Designing a nanobody against a transposase family protein from unclassified Cyanobacteriota

Target: MASNAQLSLMNEILDLEGLSITHYQISNEIGIVLFIEKIDPTATCIYCGSTTRKLHQNNELTIRDLPWAEKAVYLKINRRQMRCNQCGNKFTEELSYVRKKRTYTERFKTKIIEEVLNSNMKNVAKRNGVSEQEIETMLKDLGQ

Starting nanobody, numbered sequentially rather than by an antibody scheme: EVQLVESGGGLVQAGGSLRLSCVASGINSDEVDMAWYRQPPGNERDWVATILGVYKKYADSVKGRFTVSRDNAKNTLYLQMNSLEPEDTATYYCWDINTDIWGQGTLVTVSS

The two are predicted to dock like this:
Amino acid sequence: MASNAQLSLMNEILDLEGLSITHYQISNEIGIVLFIEKIDPTATCIYCGSTTRKLHQNNELTIRDLPWAEKAVYLKINRRQMRCNQCGNKFTEELSYVRKKRTYTERFKTKIIEEVLNSNMKNVAKRNGVSEQEIETMLKDLGQ
Amino acid sequence: EVQLVESGGGLVQAGGSLRLSCVASGINSDEVDMAWYRQPPGNERDWVATILGVYKKYADSVKGRFTVSRDNAKNTLYLQMNSLEPEDTATYYCWDINTDIWGQGTLVTVSS
């Protein structure tokens, strides 16, 4: 069982604001899986600006992040769909570290793109355990 | 309470195929994130394949012959095993990454 001190240190290493690691799994074959909750249970409505904690739907995501040493790191996060208390609209909370419809953090994408510039797509895909299609998607994001 | 039940094991001749299933109950997750392991008779438990989010990974010894897949609506993990060899004889276990729970295993015997 991880202590509060161990989790606090891991949160500092992770260095993603507003998140708390609640537990983890480590496997030599899989890597490190970090189970993440948002510290703040509230969200700001994108339509009227008021604060809500009313959950409409919880969508679990597995997000690839920067490796720790040689081990792959995966974040298990909930992307919440909230319902505004004031206007009644539903909205999906924004996450600063991952784009919508992506399964990797922006910083992981940056790492992969830099590696492709110094190598080739096939080698980078194999080295990082990602598909060439994922890399193609990352490259297309740059052309926006 | 999470419970995992493997099925689909049995006796098959070399070169044959089997499909294993692992049905999870009590899962609070929308997504099956699981791995297959196997334990050959008298040997240690070996990793076989993993499905985690969109990511799939296979041990070198099974790559190209085994395929992992899932059906999230049924909370079921699958392992399609083709071109089976006697060395694939083992008890196959599923492991739920999210809860750290193991199934009881299903025996696969591959005869020459």
């Amino acid at each position: 069982m991880a202590s509060n001190a161990q989790l606090s240190l891991m949160n500092e290493i992770l260095d993603l604001e507003g998140l708390s690691i609640t537990h983890y799994q480590i496997s030599n074959e899989i890597g490190i899986v970090l189970f993440i909750e948002k510290i703040d249970p509230t969200a700001t409505c994108i339509y009227c600006g008021s604060t809500t904690r009313k959950l409409h739907q919880n969508n679990e995501l597995t997000i690839r992040d920067l490796p720790w040493a040689e081990k792959a790191v995966y974040l298990k996060i909930n992307r919440r769909q909230m319902r505004c208390n004031q206007c009644g609209n539903k909205f999906t909370e924004e996450l600063s570290y991952v784009r919508k419809k992506r399964t990797y953090t922006e910083r992981f994408k940056t790492k992969i793109i830099e590696e492709v510039l110094n190598s080739n797509m096939k080698n980078v895909a194999k080295r990082n355990g990602v598909s060439e299609q994922e890399i193609e998607t990352m490259l297309k994001d740059l052309g926006q | 309470e999470v419970q995992l039940v493997e099925s689909g094991g049995g006796l098959v001749q070399a070169g044959g195929s089997l499909r294993l299933s692992c049905v999870a109950s009590g899962i609070n997750s929308d997504e099956v994130d699981m791995a297959w392991y196997r334990q050959p008779p008298g040997n240690e438990r070996d990793w076989v394949a993993t499905i985690l989010g969109v990511y799939k990974k296979y041990a070198d010894s099974v790559k190209g012959r085994f395929t992992v897949s899932r059906d999230n609506a049924k909370n079921t993990l699958y392992l399609q095993m083709n071109s089976l060899e006697p060395e694939d004889t083992a008890t196959y276990y599923c492991w739920d990454i999210n809860t750290d729970i193991w199934g009881q295993g299903t025996l696969v015997t591959v005869s020459s």

The structures and effects described here are all model predictions, untested by experiment.

1. In our computational screen, asparagine in place of the binder's Asp100 is predicted to leave binding about the same. Either side chain at this CDR3 position rests against the target's Gln25, so the contact does not appear to need a negative charge. The starting design remains the current lead.

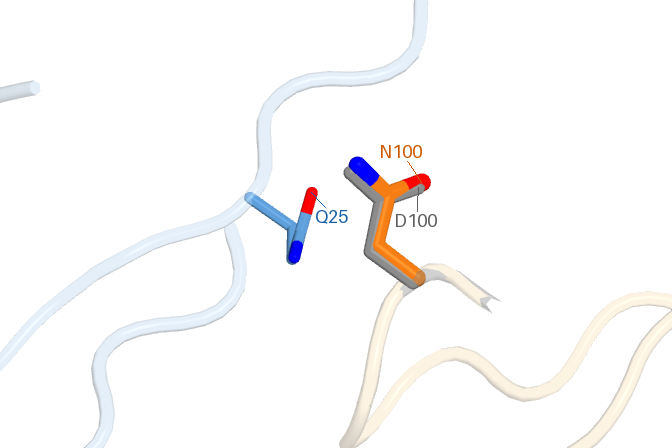
Asparagine in place of Asp100 beside target Gln25, with the old side chain gray, the new one orange and the target blue. In every panel, a dashed line is a polar contact in that particular model; the text counts only contacts that most of the models share.

2. According to the structural model, isoleucine in place of Asp33 greatly decreases binding. This CDR1 aspartate forms a salt bridge with the target's Lys76, which a hydrocarbon side chain cannot do. The variant cannot be placed reliably on the target, so the lost charge pair is only a likely cause. Asp33 stays.

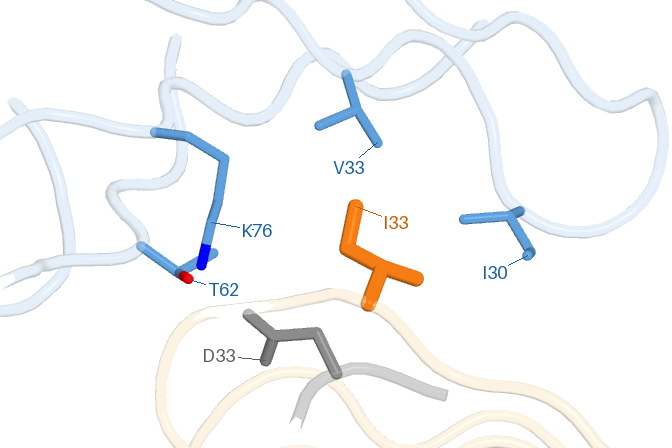
Isoleucine in place of Asp33, laid onto the earlier pose, with target Ile30, Val33, Thr62 and Lys76.

3. With asparagine in place of the binder's Asp30, the target is expected to find an essentially unchanged partner. This CDR1 position gives up a backbone hydrogen bond to target Glu60 and only brushes that residue and Asn59, while binder Asp33 comes close to the like charge of Glu60. Neither change seems to cost much, but the edit is not kept.

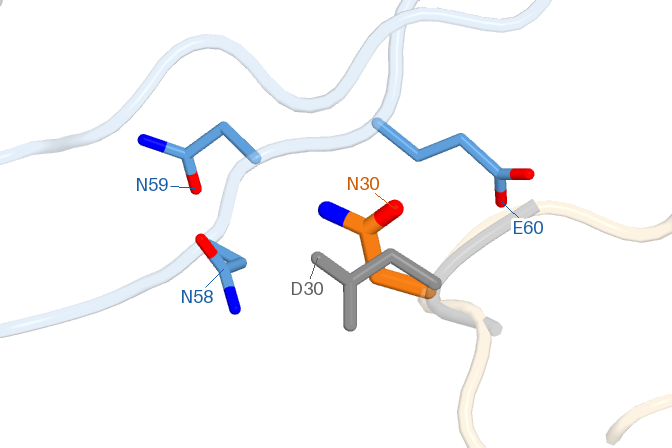
Asparagine in place of Asp30, with target Asn58, Asn59 and Glu60.

4. The binder is altered by proline in place of Asp33, and its predicted grip is greatly loosened. Again there is no acidic group here to pair with target Lys76, and no dependable model of the complex emerges. Proline also restricts the backbone and lacks an amide hydrogen, which may add to the damage. The edit is dropped.

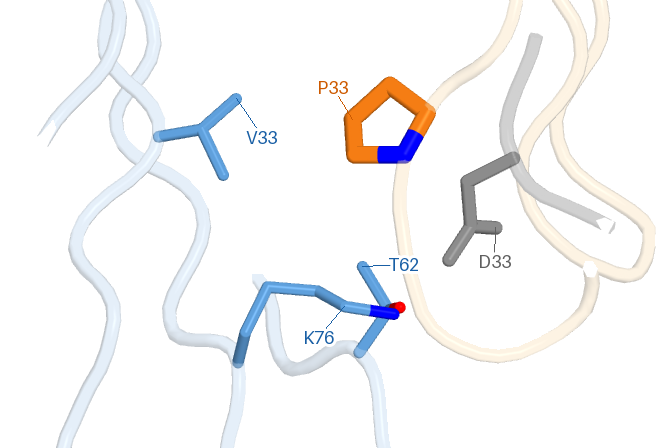
Proline in place of Asp33, laid onto the earlier pose, with target Val33, Thr62 and Lys76.

5. Note on tyrosine in place of Asp100: predicted binding goes down. The ring leaves target Gln25 and merely grazes His23, Tyr24 and Phe35. Elsewhere, binder Tyr55, Trp95 and Asn98 lose their packing against target Glu134, Ile30 and Phe35, respectively. New hydrogen bonds, from binder Glu31 to target Thr62 and from binder Lys57 to the backbone of target Ile30, do not compensate. The bulky ring probably shifts how the binder sits, and Asp100 is retained.

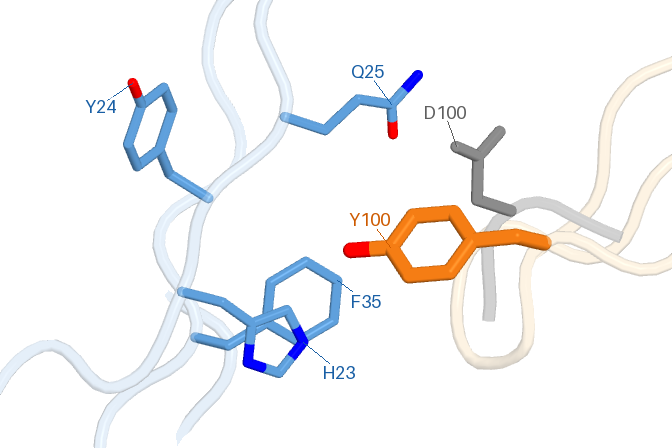
Tyrosine in place of Asp100, with target His23, Tyr24, Gln25 and Phe35.

6. In our screen, valine in place of Tyr55 is predicted to weaken binding. This CDR2 tyrosine lies against the target's Arg64, Tyr74 and Glu134, and hydrogen bonds to Glu134 and the backbone of Thr103. Valine keeps only a glancing contact with Tyr74, apparently being too short to fill the space. Since ring and hydroxyl go together, this variant cannot tell us which matters. The current lead stands.

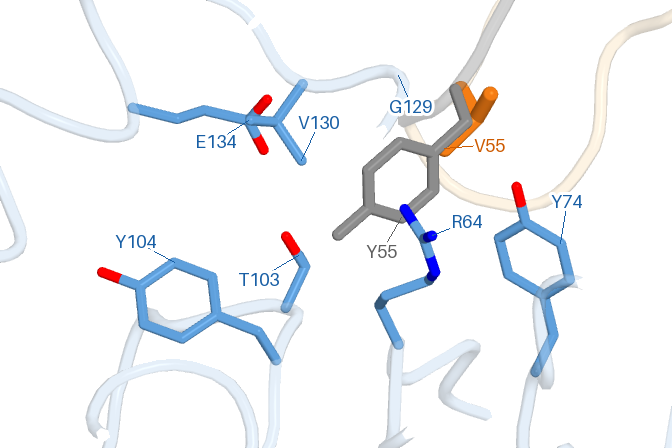
Valine in place of Tyr55, with target residues including Arg64, Tyr74, Thr103 and Glu134.

7. According to the model, glutamate in place of Asp30 leaves binding largely unaffected. The backbone hydrogen bond to target Glu60 persists, as is reasonable for a main-chain contact when the side chain simply grows by a carbon. The extra reach finds no new partner, and the edit is set aside.

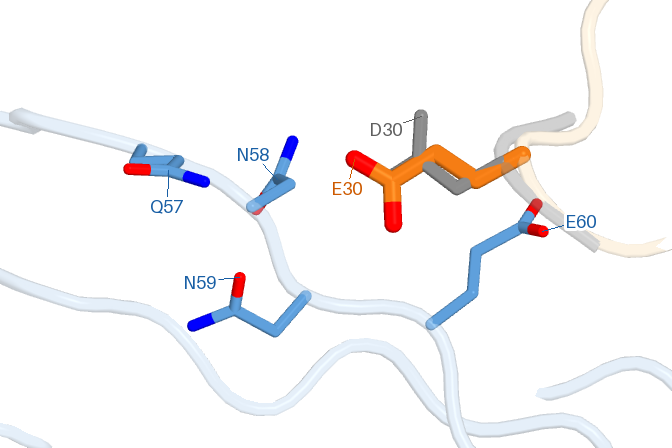
Glutamate in place of Asp30, with target Gln57, Asn58, Asn59 and Glu60.

8. If tryptophan is engineered in place of the binder's Gly53, the target is predicted to find a far looser partner. This CDR2 glycine makes only faint contact with target Thr62, and the variant has no trustworthy bound arrangement. There may be no room for so large a ring, or the loop may need backbone angles that glycine adopts most easily. Gly53 stays: a residue can matter while making little contact.

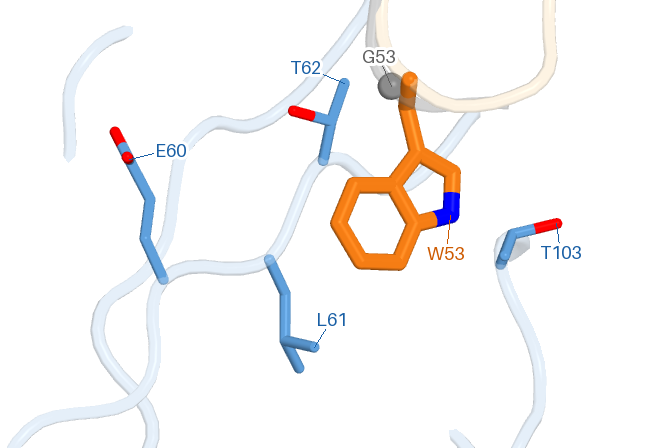
Tryptophan in place of Gly53, with target Glu60, Leu61, Thr62 and Thr103.

9. The binder is given tyrosine in place of Asp33, and its modelled grip loosens sharply. Once more its position on the target is uncertain. Branched, cyclic and aromatic replacements have now all fared badly, which points to what they all lack: a compact carboxylate to pair with target Lys76. The aspartate is kept.

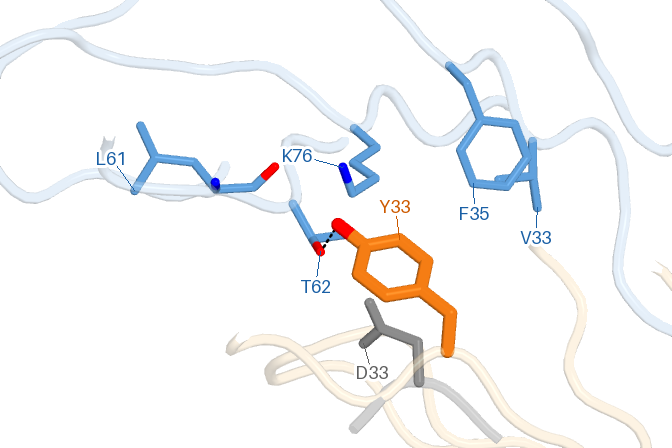
Tyrosine in place of Asp33, laid onto the earlier pose, with target residues including Val33, Phe35 and Lys76.

10. Note on alanine in place of Asn98: predicted binding goes up. This CDR3 position still sits against target Phe35 and gains a backbone hydrogen bond to His23. Binder Trp95 and Ile97 now press on target Gln25, with Ile97 also making a backbone hydrogen bond to it, while binder Tyr55 loses its contacts with target Glu134. A methyl group suits the nonpolar Phe35 ring, and its small size plausibly lets the loop settle closer to the target's strand. This variant becomes the current lead.

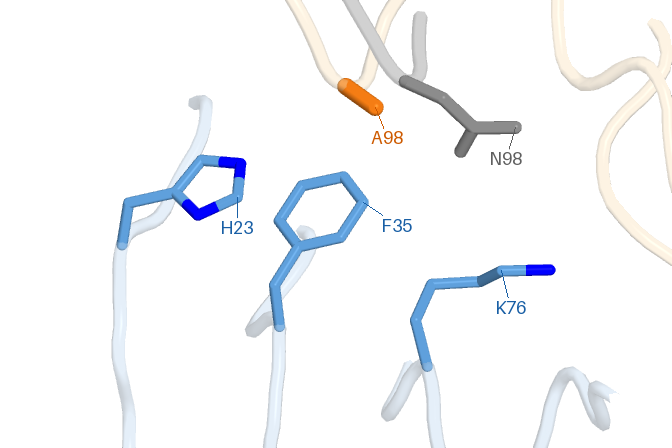
Alanine in place of Asn98, with target His23, Phe35 and Lys76.

11. In our screen, asparagine in place of Asp100, now alongside Ala98, is predicted to make little difference to binding. Packing against target Gln25 fades to a light touch, suggesting that this side chain contributes little. The edit is not carried forward.

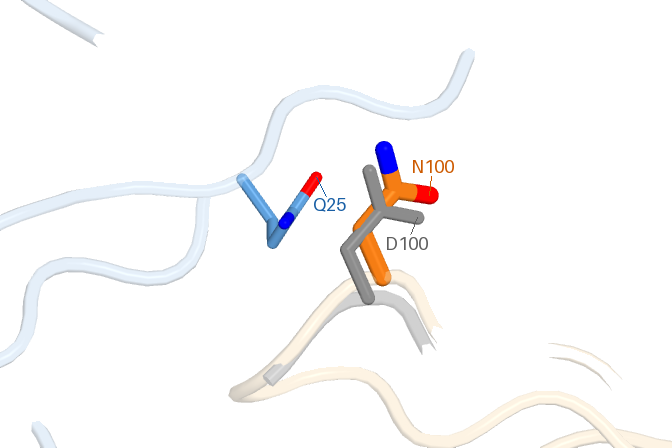
Asparagine in place of Asp100, with target Gln25.

12. According to the structural model, glycine in place of Ser29 leaves binding much as it is. The CDR1 serine hydrogen bonds to target Glu60, whereas glycine hardly reaches it. Such a bond may be worth little when water can satisfy the same groups. Ser29 remains.

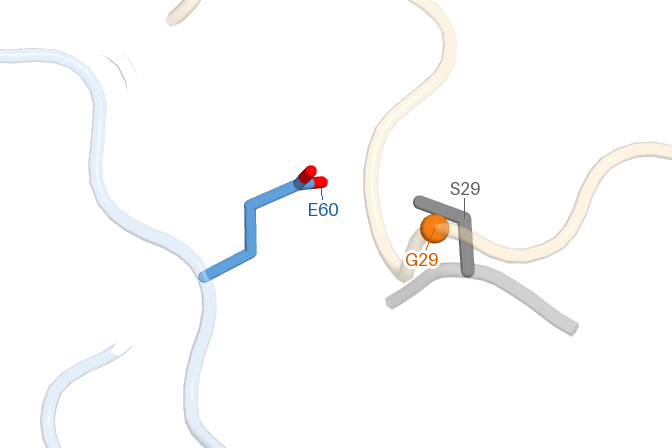
Glycine in place of Ser29, with target Glu60.

13. With serine in place of the binder's Asp30, the target is expected to find a partner of about equal strength. In the current lead, the aspartate simply leans on target Glu60. Serine hydrogen bonds to it through both backbone and side chain, and binder Tyr55 regains its hydrogen bond to target Glu134. The contacts do not explain why these gains bring no clear benefit, and the edit is left out.

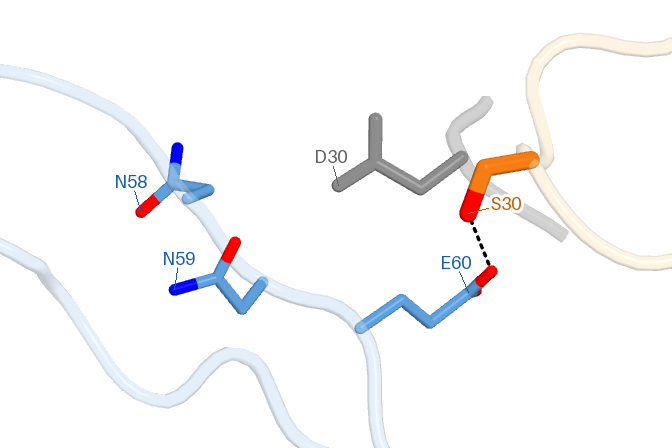
Serine in place of Asp30, with target Asn58, Asn59 and Glu60.

14. The binder is altered by isoleucine in place of Glu31, and its computed grip is loosened. In the current lead, this CDR1 glutamate makes a salt bridge with target Lys76, a hydrogen bond to Thr62 and a backbone hydrogen bond to Glu60. Isoleucine finds no lasting contact, and binder Ser29 also loses its bond to Glu60. Binder Asp33, Leu52 and Tyr55 gain packing against target Lys76, Val33 and Thr62, respectively, but that apparently cannot replace the polar network. Glu31 stays.

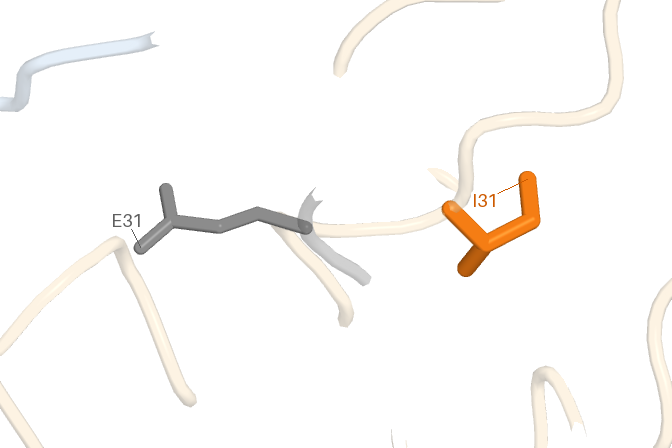
Isoleucine in place of Glu31, with the old binder laid onto the new pose and no target residue near enough to draw.

15. Note on phenylalanine in place of Tyr55: predicted binding goes up. Removing the hydroxyl ends the hydrogen bonding to target Thr103. The ring keeps its contact with target Tyr74 and trades Arg64 for Thr62, while binder Leu52 gains packing against target Val33. Taken with the valine result, this suggests that the ring is the useful part, and that it fits better without a hydroxyl to satisfy. This variant, which also carries Ala98, becomes the current lead.

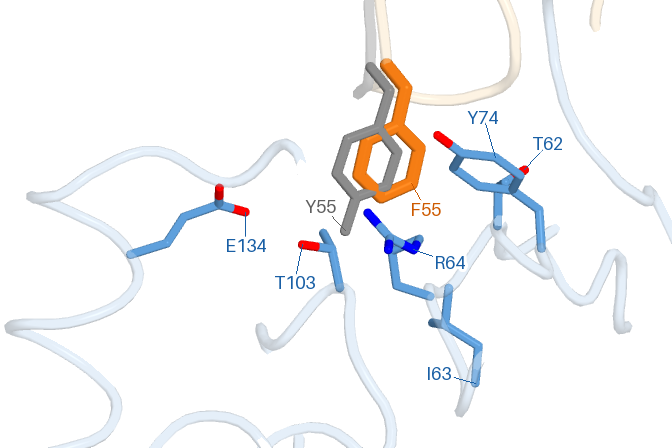
Phenylalanine in place of Tyr55, with target residues including Thr62, Arg64, Tyr74 and Thr103.

16. In our computational screen, asparagine in place of Asp100 is again predicted to leave binding about the same. With Phe55 and Ala98 in the binder, both acid and amide only skim target Gln25, so there is probably little to gain or lose. The current lead is unchanged.

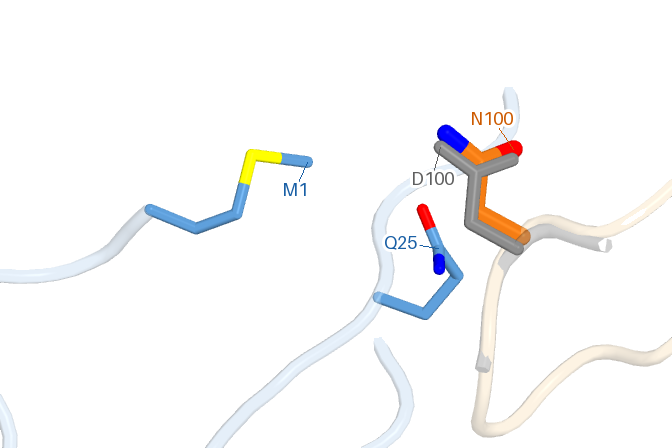
Asparagine in place of Asp100, with target Met1 and Gln25.

The best design overall is variant 15, with alanine in place of Asn98 and phenylalanine in place of Tyr55. It is predicted to bind far better than the starting nanobody, although confidence in its modelled interface is moderate.

Final sequence: EVQLVESGGGLVQAGGSLRLSCVASGINSDEVDMAWYRQPPGNERDWVATILGVFKKYADSVKGRFTVSRDNAKNTLYLQMNSLEPEDTATYYCWDIATDIWGQGTLVTVSS

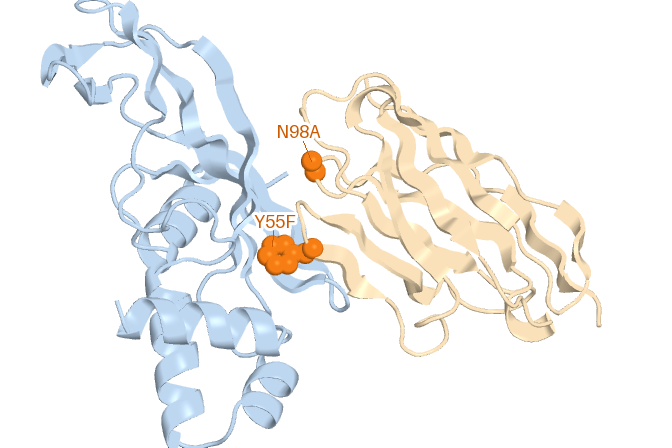
The whole final complex, with the target pale blue, the binder pale orange and the side chains of binder Phe55 and Ala98 as orange spheres.

What does this target want from a binder? In CDR1, the predictions favor acidic residues at positions 31 and 33, paired with target Lys76, even though both lie near the like charge of target Glu60. In CDR2, they favor glycine at 53 and phenylalanine at 55, whose ring joins Leu52 against target Thr62 and Tyr74. In CDR3, they favor a small alanine at 98 against target Phe35, with the loop's backbone hydrogen bonded to target His23 and Gln25.

Binder Thr50, Trp95 and Ile97 also cover target Ile30, and binder Tyr37, Trp47 and Lys57 engage target Glu29, but no variant tests these positions. Binder positions 29, 30 and 100 tolerate the modest edits tried, with no clear predicted gain. The predictions argue against hydrophobic replacements for the acids at 31 and 33, bulky rings at 53 or 100, and a short side chain at 55.